Mutations in a nanobody designed against a nuclear transport factor 2 family protein

The target was a nuclear transport factor 2 family protein from Candidatus Binatus sp.

Target sequence: MQDGHKNDSHQQDVQTITRLHNVWTTANRKGSIAMMREAFVGGDKFFGYNLNGWAYSGIEEWATLWKFLIGSKARVKLGDDEDVKIQIRGDTAWLTCAADFVISMEDGTAIPGSGRFRSTEIYVREDEHGNPNWKMWHSHFSWAAPKDQPRMGIDK

Starting nanobody, numbered sequentially along the chain: QVQLQESGGGLVQAGGSLRLSCAASGRTFIFLNIGWFRQAPGKEREFVTAISFDGGTTNYADSVKGRFTISRDNAKNTAYLQMNSLKPEDTAVYYCAGLGFLGSIFSDNYAYWGQGTQVTVSS

Structure prediction before any mutation:
Amino acid sequence: MQDGHKNDSHQQDVQTITRLHNVWTTANRKGSIAMMREAFVGGDKFFGYNLNGWAYSGIEEWATLWKFLIGSKARVKLGDDEDVKIQIRGDTAWLTCAADFVISMEDGTAIPGSGRFRSTEIYVREDEHGNPNWKMWHSHFSWAAPKDQPRMGIDK
Amino acid sequence: QVQLQESGGGLVQAGGSLRLSCAASGRTFIFLNIGWFRQAPGKEREFVTAISFDGGTTNYADSVKGRFTISRDNAKNTAYLQMNSLKPEDTAVYYCAGLGFLGSIFSDNYAYWGQGTQVTVSS
């Protein structure tokens, strides 16, 4: 008979990591700094590479582009996640996916910078206070080629 | 749709100054990094300078450092190129180009281009 406790723990970790991924994508759609801070580890512990090619050290640097978008009344629409993979190795996990990133003004006016992207998200079972709560410690975003065309970026 | 229009070109004597403008149509200028490029007859187009969408980062080609200054006024949807101490070698068609704010002014290709404005520096 399976140990239900072990199966529940693994499935809970998968659910938690999936939830944290969905929190940051929802934070983008809603323009919510509070939700963004829920998904990413706080303080100087976070590190990310964003689509603009810049590296960001710590949660406050990571938040600057989010604050710009919120202040500019931009609307972010993220398409459905594609090719989602999650790997868990003890207290470390990574999630990879692809999606469409679309940005517009509140009135629907297109903003330059839409395209298909890929993400790699590194999660650690440790929050900014040292408690064993999953947080995203690193993210890496890059532009992907369009699914139906060989060229990326020029057409959208 | 982003449209860019250069102005301010003309004929100027060596050692003189000229200021180019790049005006953007629409409300999306604040989401664009802006670059200036130039092309002399028979030569490849070359990078001159760029400024990030928020004005916080600039990049200059070595040949223009100290002589040219890029700036932007987001309230007017306009970027500027101040060109001082002009040399005959600066003679070219100057193009304004745009790159979405998630692009890198150091490494990415620009997606939106103006029609160009002629700068001629007489010796």
């Amino acid at each position: 008979m399976q140990d239900g406790h072990k199966n529940d723990s693994h499935q809970q970790d998968v659910q938690t990591i999936t939830r944290l991924h969905n929190v940051w994508t929802t934070a983008n759609r809603k323009g919510s700094i509070a939700m963004m801070r829920e998904a990413f580890v706080g303080g100087d512990k976070f590190f990310g590479y964003n689509l603009n090619g810049w590296a960001y050290s710590g949660i406050e640097e990571w938040a600057t582009l989010w604050k710009f978008l919120i202040g500019s009344k931009a609307r972010v629409k993220l398409g459905d996640d594609e090719d989602v993979k999650i790997q868990i190795r003890g207290d470390t996990a990574w999630l990879t996916c692809a999606a469409d990133f679309v940005i517009s003004m509140e009135d629907g006016t297109a903003i330059p910078g839409s395209g298909r992207f890929r993400s790699t998200e590194i999660y650690v079972r440790e929050d900014e206070h040292g408690n064993p709560n999953w947080k995203m410690w690193h993210s890496h975003f890059s532009w992907a080629a369009p699914k139906d065309q060989p060229r990326m970026g020029i057409d959208k | 749709q982003v449209q860019l229009q250069e102005s301010g070109g003309g004929l100027v004597q060596a050692g003189g100054s000229l200021r180019l403008s790049c005006a953007a149509s629409g409300r999306t200028f604040i989401f664009l990094n802006i670059g200036w490029f130039r092309q002399a007859p028979g030569k490849e187009r070359e990078f001159v300078t760029a400024i990030s969408f928020d004005g916080g980062t600039t990049n200059y080609a070595d040949s223009v450092k100290g002589r040219f200054t890029i700036s932007r006024d987001n309230a007017k949807n306009t970027a500027y190129l101040q060109m001082n101490s002009l040399k005959p070698e600066d003679t070219a068609v100057y193009y304004c180009a745009g790159l979405g704010f998630l692009g890198s002014i150091f490494s990415d290709n620009y997606a939106y281009w103006g029609q160009g404005t002629q700068v001629t520096v007489s010796s």

All structures and binding outcomes below are computed predictions, not measurements.

Variant 1. Arg27Ala+Leu32Phe+Phe53Arg altered CDR1 and CDR2, where Arg27 had formed a salt bridge with target Asp107, Leu32 had rested on target Pro112 and Phe53 on target Phe68. Relative to the starting design, the predicted interaction was much weaker. No reliable binding mode emerged. Losing the salt bridge or placing a charge against Phe68 could have contributed, but the mutations were not separated.

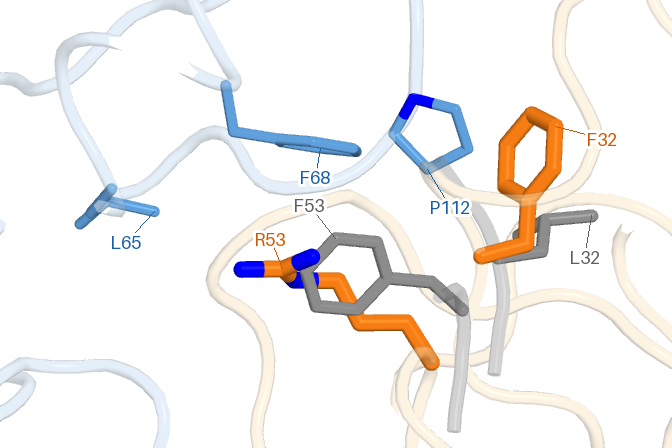
Phe53Arg and Leu32Phe near target Leu65, Phe68 and Pro112, with old side chains in gray, new ones in orange and target residues in blue. Dashes in these pictures mark polar contacts in a single prediction; a bond that most other predictions lack is treated as absent in the text.

Variant 2. Gly103Arg added a side chain to a CDR3 residue that had only grazed target Asn52. It was predicted to benefit binding and became the current lead. Arg103 lay against target Trp143 and hydrogen-bonded to the backbone of target Ser114, while binder Leu102 exchanged its packing on Trp143 for a backbone hydrogen bond to it. Arginine probably suited the site by combining a long aliphatic stem with a polar tip.

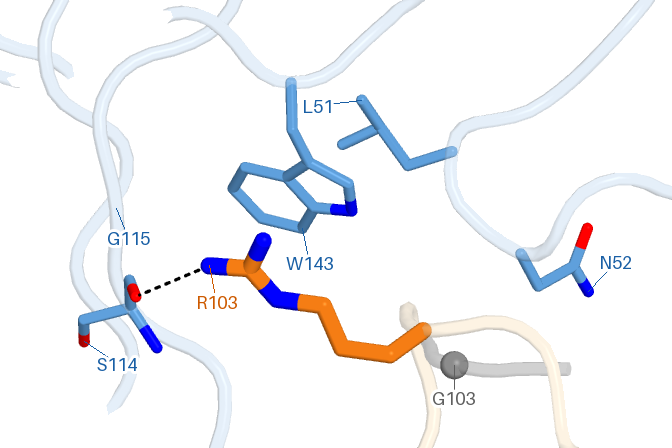
Gly103Arg with target Leu51, Asn52, Ser114, Gly115 and Trp143.

Variant 3. Phe31Gly removed a CDR1 ring that had contacted target Phe68, Ser72, Ala74, Met105 and Ile111. This was likely a major setback. The nanobody could no longer be placed with confidence, suggesting that filling this largely hydrophobic pocket anchored the interface.

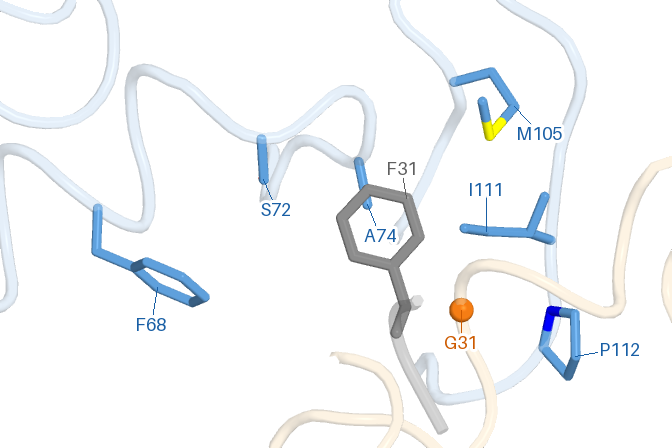
Phe31Gly among target Phe68, Ser72, Ala74, Met105, Ile111 and Pro112.

Variant 4. Leu32Ile+Leu102Glu replaced two leucines. Leu32 had touched target Pro112, and Leu102 had packed against target Leu51 and Phe101, its backbone hydrogen-bonding to target Asn52 and Trp143. The pair sharply reduced predicted binding and left the complex uncertain. Burying a carboxylate among nonpolar residues is usually costly, although an effect of Ile32 could not be excluded.

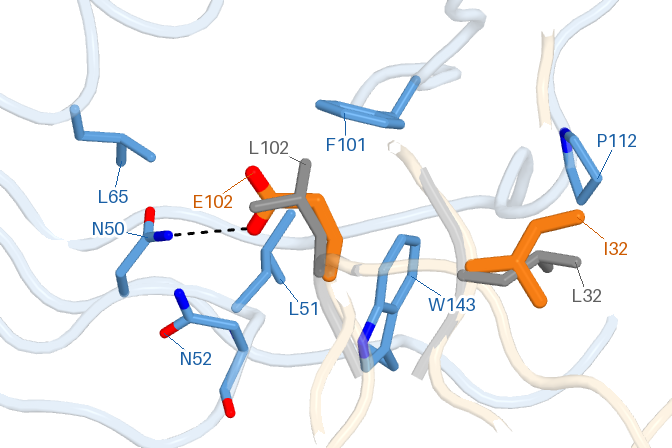
Leu102Glu and Leu32Ile with target residues including Leu51, Asn52, Phe101, Pro112 and Trp143.

Variant 5. Phe31Leu+Phe53Leu substituted the ring in the target's Met105 pocket and the ring that, in the current lead, lay on target Leu65 and Phe68. The combination was predicted to be strongly affinity-reducing. Leu31 retained only target Ala74 and Ile111, Leu53 retained only Phe68, and binder Phe101 lost both Leu65 and Phe68. The smaller side chains apparently loosened a shared cluster on the target helix.

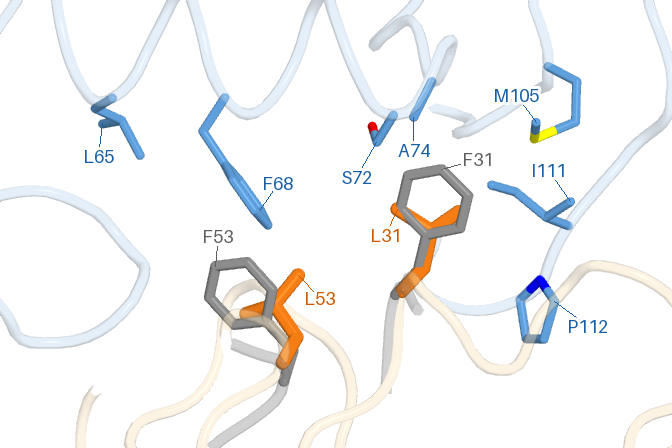
Phe31Leu and Phe53Leu with target residues including Leu65, Phe68, Ala74, Met105 and Ile111.

Variant 6. Phe53Val changed only the CDR2 contact with target Leu65 and Phe68. The modelled interaction was weaker than that of the current lead. Val53 reached just Phe68, binder Phe31 lost Phe68, and binder Phe101 lost Leu65 and Phe68, although Leu102 regained packing on target Trp143. The ring at 53 therefore seemed to support its aromatic neighbors as well as making contacts itself.

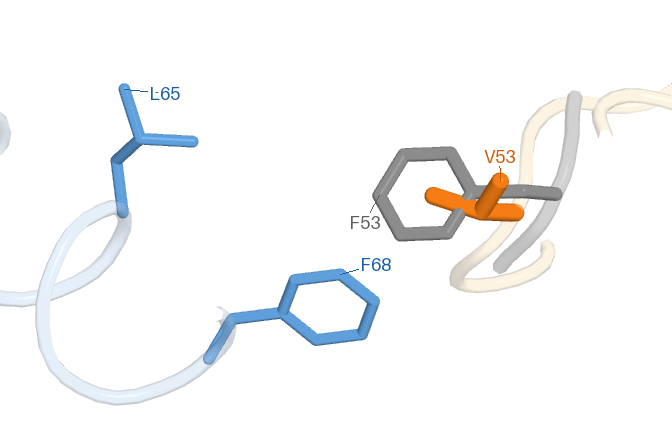
Phe53Val beside target Leu65 and Phe68.

Variant 7. Phe31Arg+Arg103Leu replaced the ring bordered by target Phe68, Met105 and Ile111, and the arginine that had engaged target Ser114 and Trp143. The pair was predicted to be highly detrimental to binding. No dependable complex was obtained. A charge in the hydrophobic pocket and the loss of a polar tip at 103 were both plausible causes.

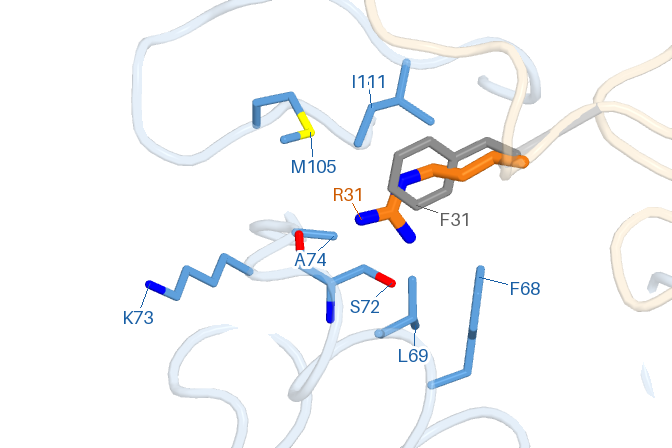
Phe31Arg, laid onto the earlier design's pose, with target residues including Phe68, Ser72, Met105 and Ile111.

Variant 8. Arg103Ser shortened the residue that had packed on target Trp143 and bonded to the backbone of target Ser114. It was likely a setback. Ser103 formed a hydrogen bond to Trp143 but kept neither original contact, suggesting that polarity without reach was insufficient here.

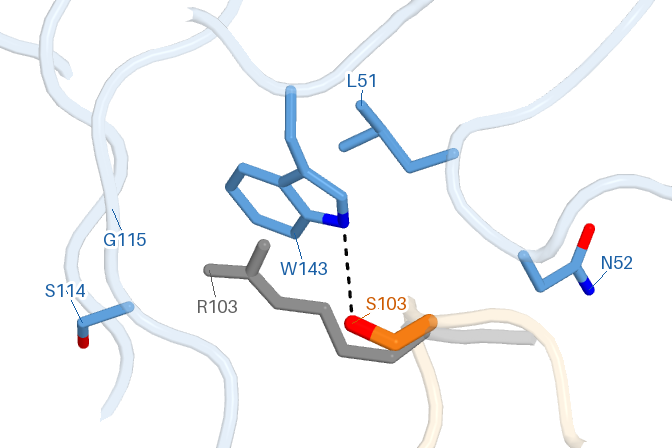
Arg103Ser with target Leu51, Asn52, Ser114, Gly115 and Trp143.

Variant 9. Phe31Arg alone replaced the ring contacting target Phe68, Ser72, Ala74, Met105 and Ile111. Predicted binding fell steeply, with no well-defined placement. This mutation was thus sufficient for a loss like that in variant 7, probably because the pocket could not compensate for a buried charge.

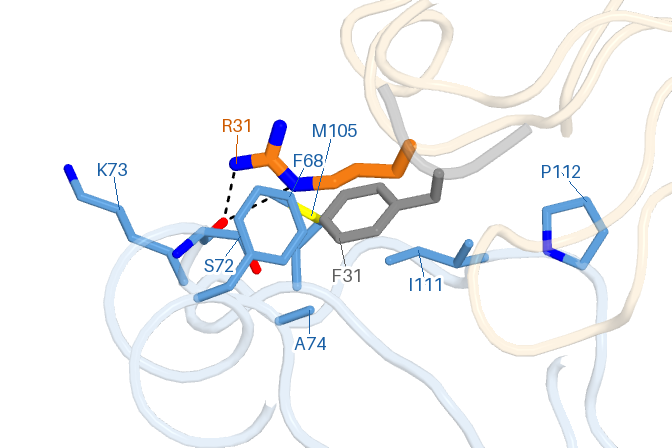
Phe31Arg with target residues including Phe68, Ser72, Ala74, Met105 and Ile111.

Variant 10. Phe101Tyr+Phe106Leu changed two CDR3 rings. Binder Phe101 had contacted target Leu65, Phe68, Leu69 and Ile103, and Phe106 had lain on target Trp54. The computed effect was affinity-reducing. Tyr101 kept only Phe68 and Ile103, Leu106 had no persistent contact, and binder Phe53 lost Leu65. Either a hydroxyl in a nonpolar site or the loss of aromatic packing on Trp54 may have been responsible.

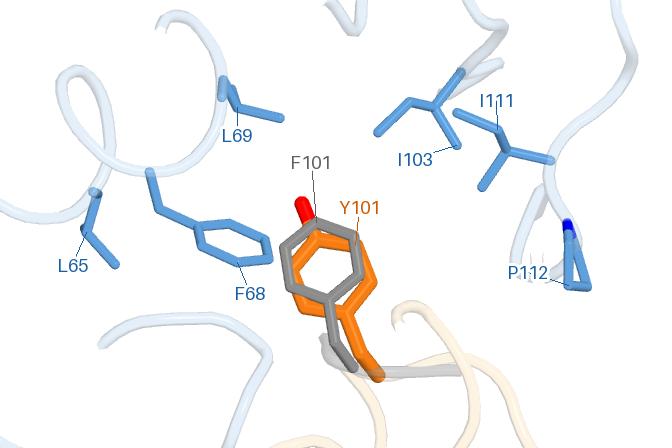
Phe101Tyr with target Leu65, Phe68, Leu69, Ile103, Ile111 and Pro112.

Variant 11. Thr57Pro altered a CDR2 residue that had touched target Trp54. The predicted interaction was neither stronger nor weaker, and the mutation was not carried forward. Pro57 kept the contact, which suggested that the threonine hydroxyl was dispensable.

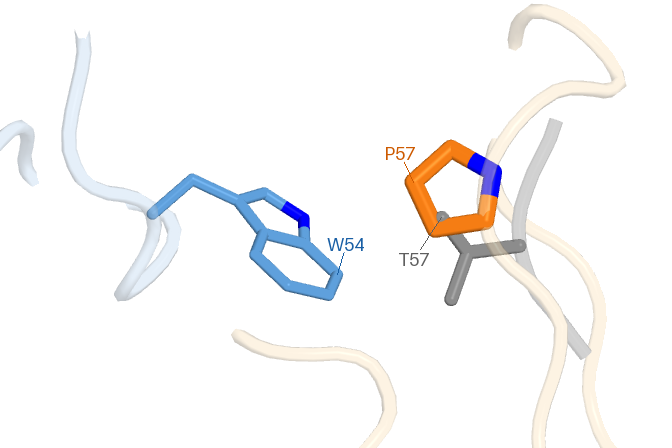
Thr57Pro beside target Trp54.

Variant 12. Ile30Tyr+Arg103Asn+Ser104Gln combined changes in CDR1 and CDR3. Ile30 had brushed target Phe68 and Ser72, Arg103 had engaged target Ser114 and Trp143, and Ser104 had grazed target Asn52. The set was predicted to be very detrimental to binding, and the nanobody's position was unresolved. Shortening residue 103 may have contributed, as in variant 8, but the other two mutations could also have mattered.

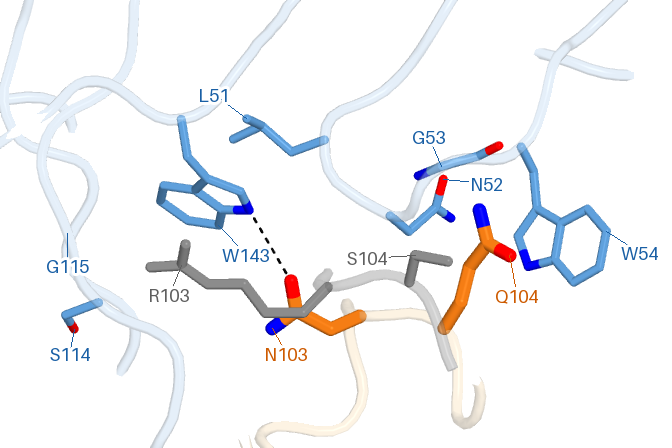
Arg103Asn and Ser104Gln with target residues including Asn52, Trp54, Ser114 and Trp143.

Variant 13. Ile30Leu+Phe31Tyr+Leu102Ile made three conservative substitutions. Ile30 had skirted target Phe68 and Ser72, Phe31 had filled the adjoining pocket, and Leu102 had contacted target Leu51, Asn52, Phe101 and Trp143. Together they were likely a severe setback, and no credible binding mode remained. An added hydroxyl at 31 or β-branching at 102 might have disturbed a close fit, but neither was tested alone.

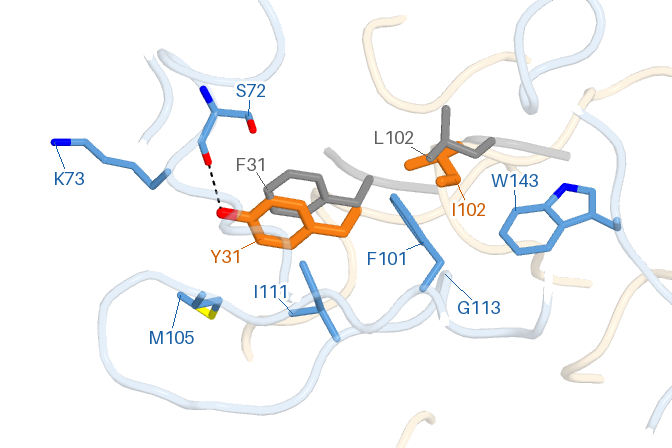
Phe31Tyr and Leu102Ile with target residues including Ser72, Phe101, Met105, Ile111 and Trp143.

Variant 14. Ser104Asn+Tyr112Met changed two CDR3 residues, of which Ser104 had grazed target Asn52 and Tyr112 had packed on target Pro112. The pair boosted predicted binding, and both mutations entered the current lead. Asn104 lightly touched target Asn52 and Gly53, and Met112 stayed on Pro112. Binder Arg27 lost a hydrogen bond to target Thr109, and binder Thr28 lost Pro112. These contacts did not explain the gain.

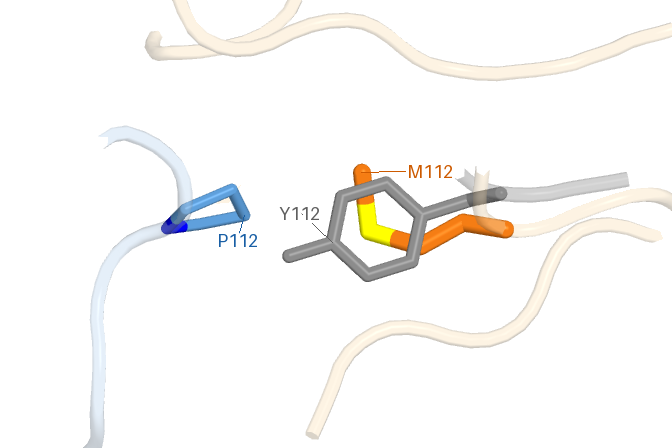
Tyr112Met beside target Pro112.

Variant 15. Phe31Leu, this time alone, replaced the ring among target Phe68, Ser72, Ala74, Met105 and Ile111. It was predicted to be affinity-reducing. Leu31 kept all of these except Ala74. Binder Gly100 and Arg103 gained hydrogen bonds to the target backbone at Pro112 and Gly113, respectively, and Leu102 reached target Ile103. However, the Arg27 salt bridge to target Asp107 and the Phe106 contact with target Trp54 disappeared. Leucine probably filled the pocket less completely and let the nanobody shift.

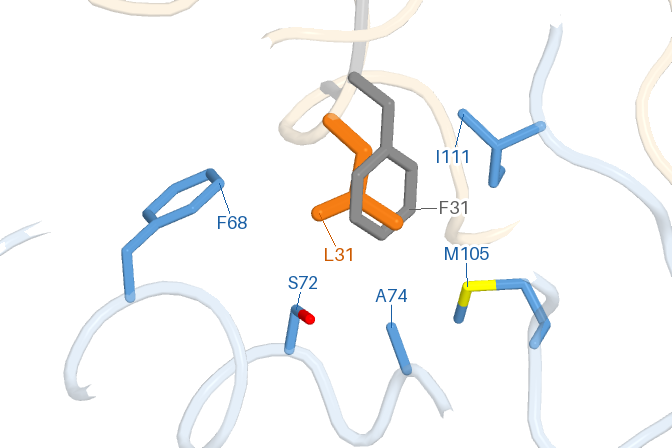
Phe31Leu among target Phe68, Ser72, Ala74, Met105 and Ile111.

Variant 16. Leu99Lys+Gly100Leu+Asp108Arg altered CDR3, where Gly100 had only brushed target Pro112 and Gly113, and the other two residues had made no lasting contact. The predicted interaction was stronger, and this variant became the current lead. Leu100 packed against target Ile103, Gly113 and Trp143, while Lys99 and Arg108 remained unengaged. Binder Val2 reached Pro112, and Arg27 regained target Thr109. Binder Leu32 lost Pro112, binder Phe101 lost Ile103, and Arg103 lost its bond to target Ser114. New hydrophobic packing at 100 was a plausible explanation, but it was not isolated from the charge changes.

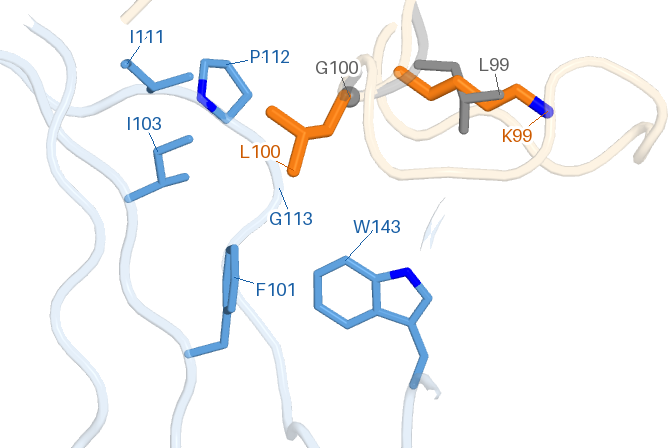
Gly100Leu and Leu99Lys with target residues including Ile103, Pro112, Gly113 and Trp143.

Variant 17. Phe53Tyr+Arg103Phe replaced the ring on target Leu65 and Phe68 and the arginine on target Trp143. The pair was predicted to be detrimental to binding. Both new residues kept those contacts, and binder Phe101 regained target Ile103, but Leu100 lost its packing on Trp143 and Leu102 its hydrogen bond to it. A rigid ring at 103 may have displaced these neighbors, although the hydroxyl at 53 could also have contributed.

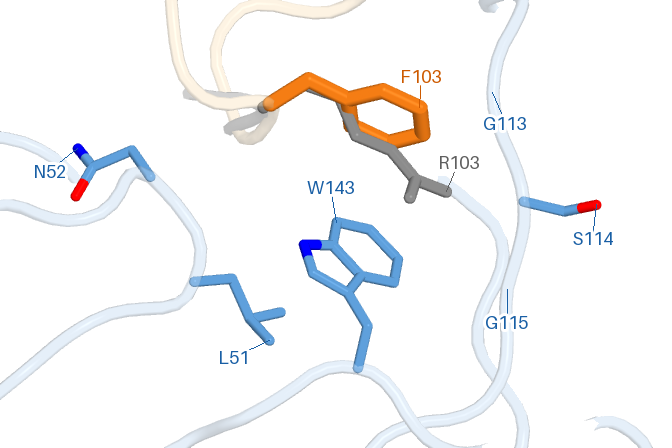
Arg103Phe with target residues including Asn52, Gly113, Ser114 and Trp143.

The best design overall was variant 16, which carried Leu99Lys+Gly100Leu+Gly103Arg+Ser104Asn+Asp108Arg+Tyr112Met, all in CDR3. Its interface was modelled with confidence, and its predicted binding was far better than that of the starting nanobody.

Final sequence: QVQLQESGGGLVQAGGSLRLSCAASGRTFIFLNIGWFRQAPGKEREFVTAISFDGGTTNYADSVKGRFTISRDNAKNTAYLQMNSLKPEDTAVYYCAGKLFLRNIFSRNYAMWGQGTQVTVSS

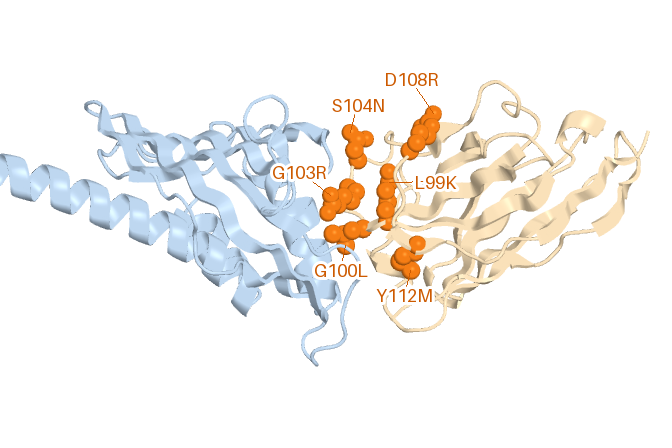
The final complex, with the target in pale blue, the binder in pale orange and side chains that differ from the start as orange spheres.

The predictions favored a mainly hydrophobic interface built on three binder phenylalanines. Phe31 filled the pocket lined by target Phe68, Ser72, Ala74, Met105 and Ile111, while Phe53 and Phe101 covered the target helix at Leu65 and Phe68, with Phe101 also reaching Leu69. Beside them, the favored CDR3 placed Leu100 against target Ile103 and Trp143, Leu102 against target Leu51 and Phe101 with backbone bonds to Asn52 and Trp143, and a long, flexible arginine at 103 along Trp143. The best design also kept Arg27 paired with target Asp107, Phe106 on target Trp54 and Met112 on target Pro112, although none of these positions was varied alone.

The predictions most clearly disfavored a smaller or charged residue at binder position 31, valine at 53 and a very short side chain at 103. Tyrosine in place of any of the three phenylalanines, and glutamate or isoleucine at 102, also appeared worth avoiding, though that evidence came only from combined mutations.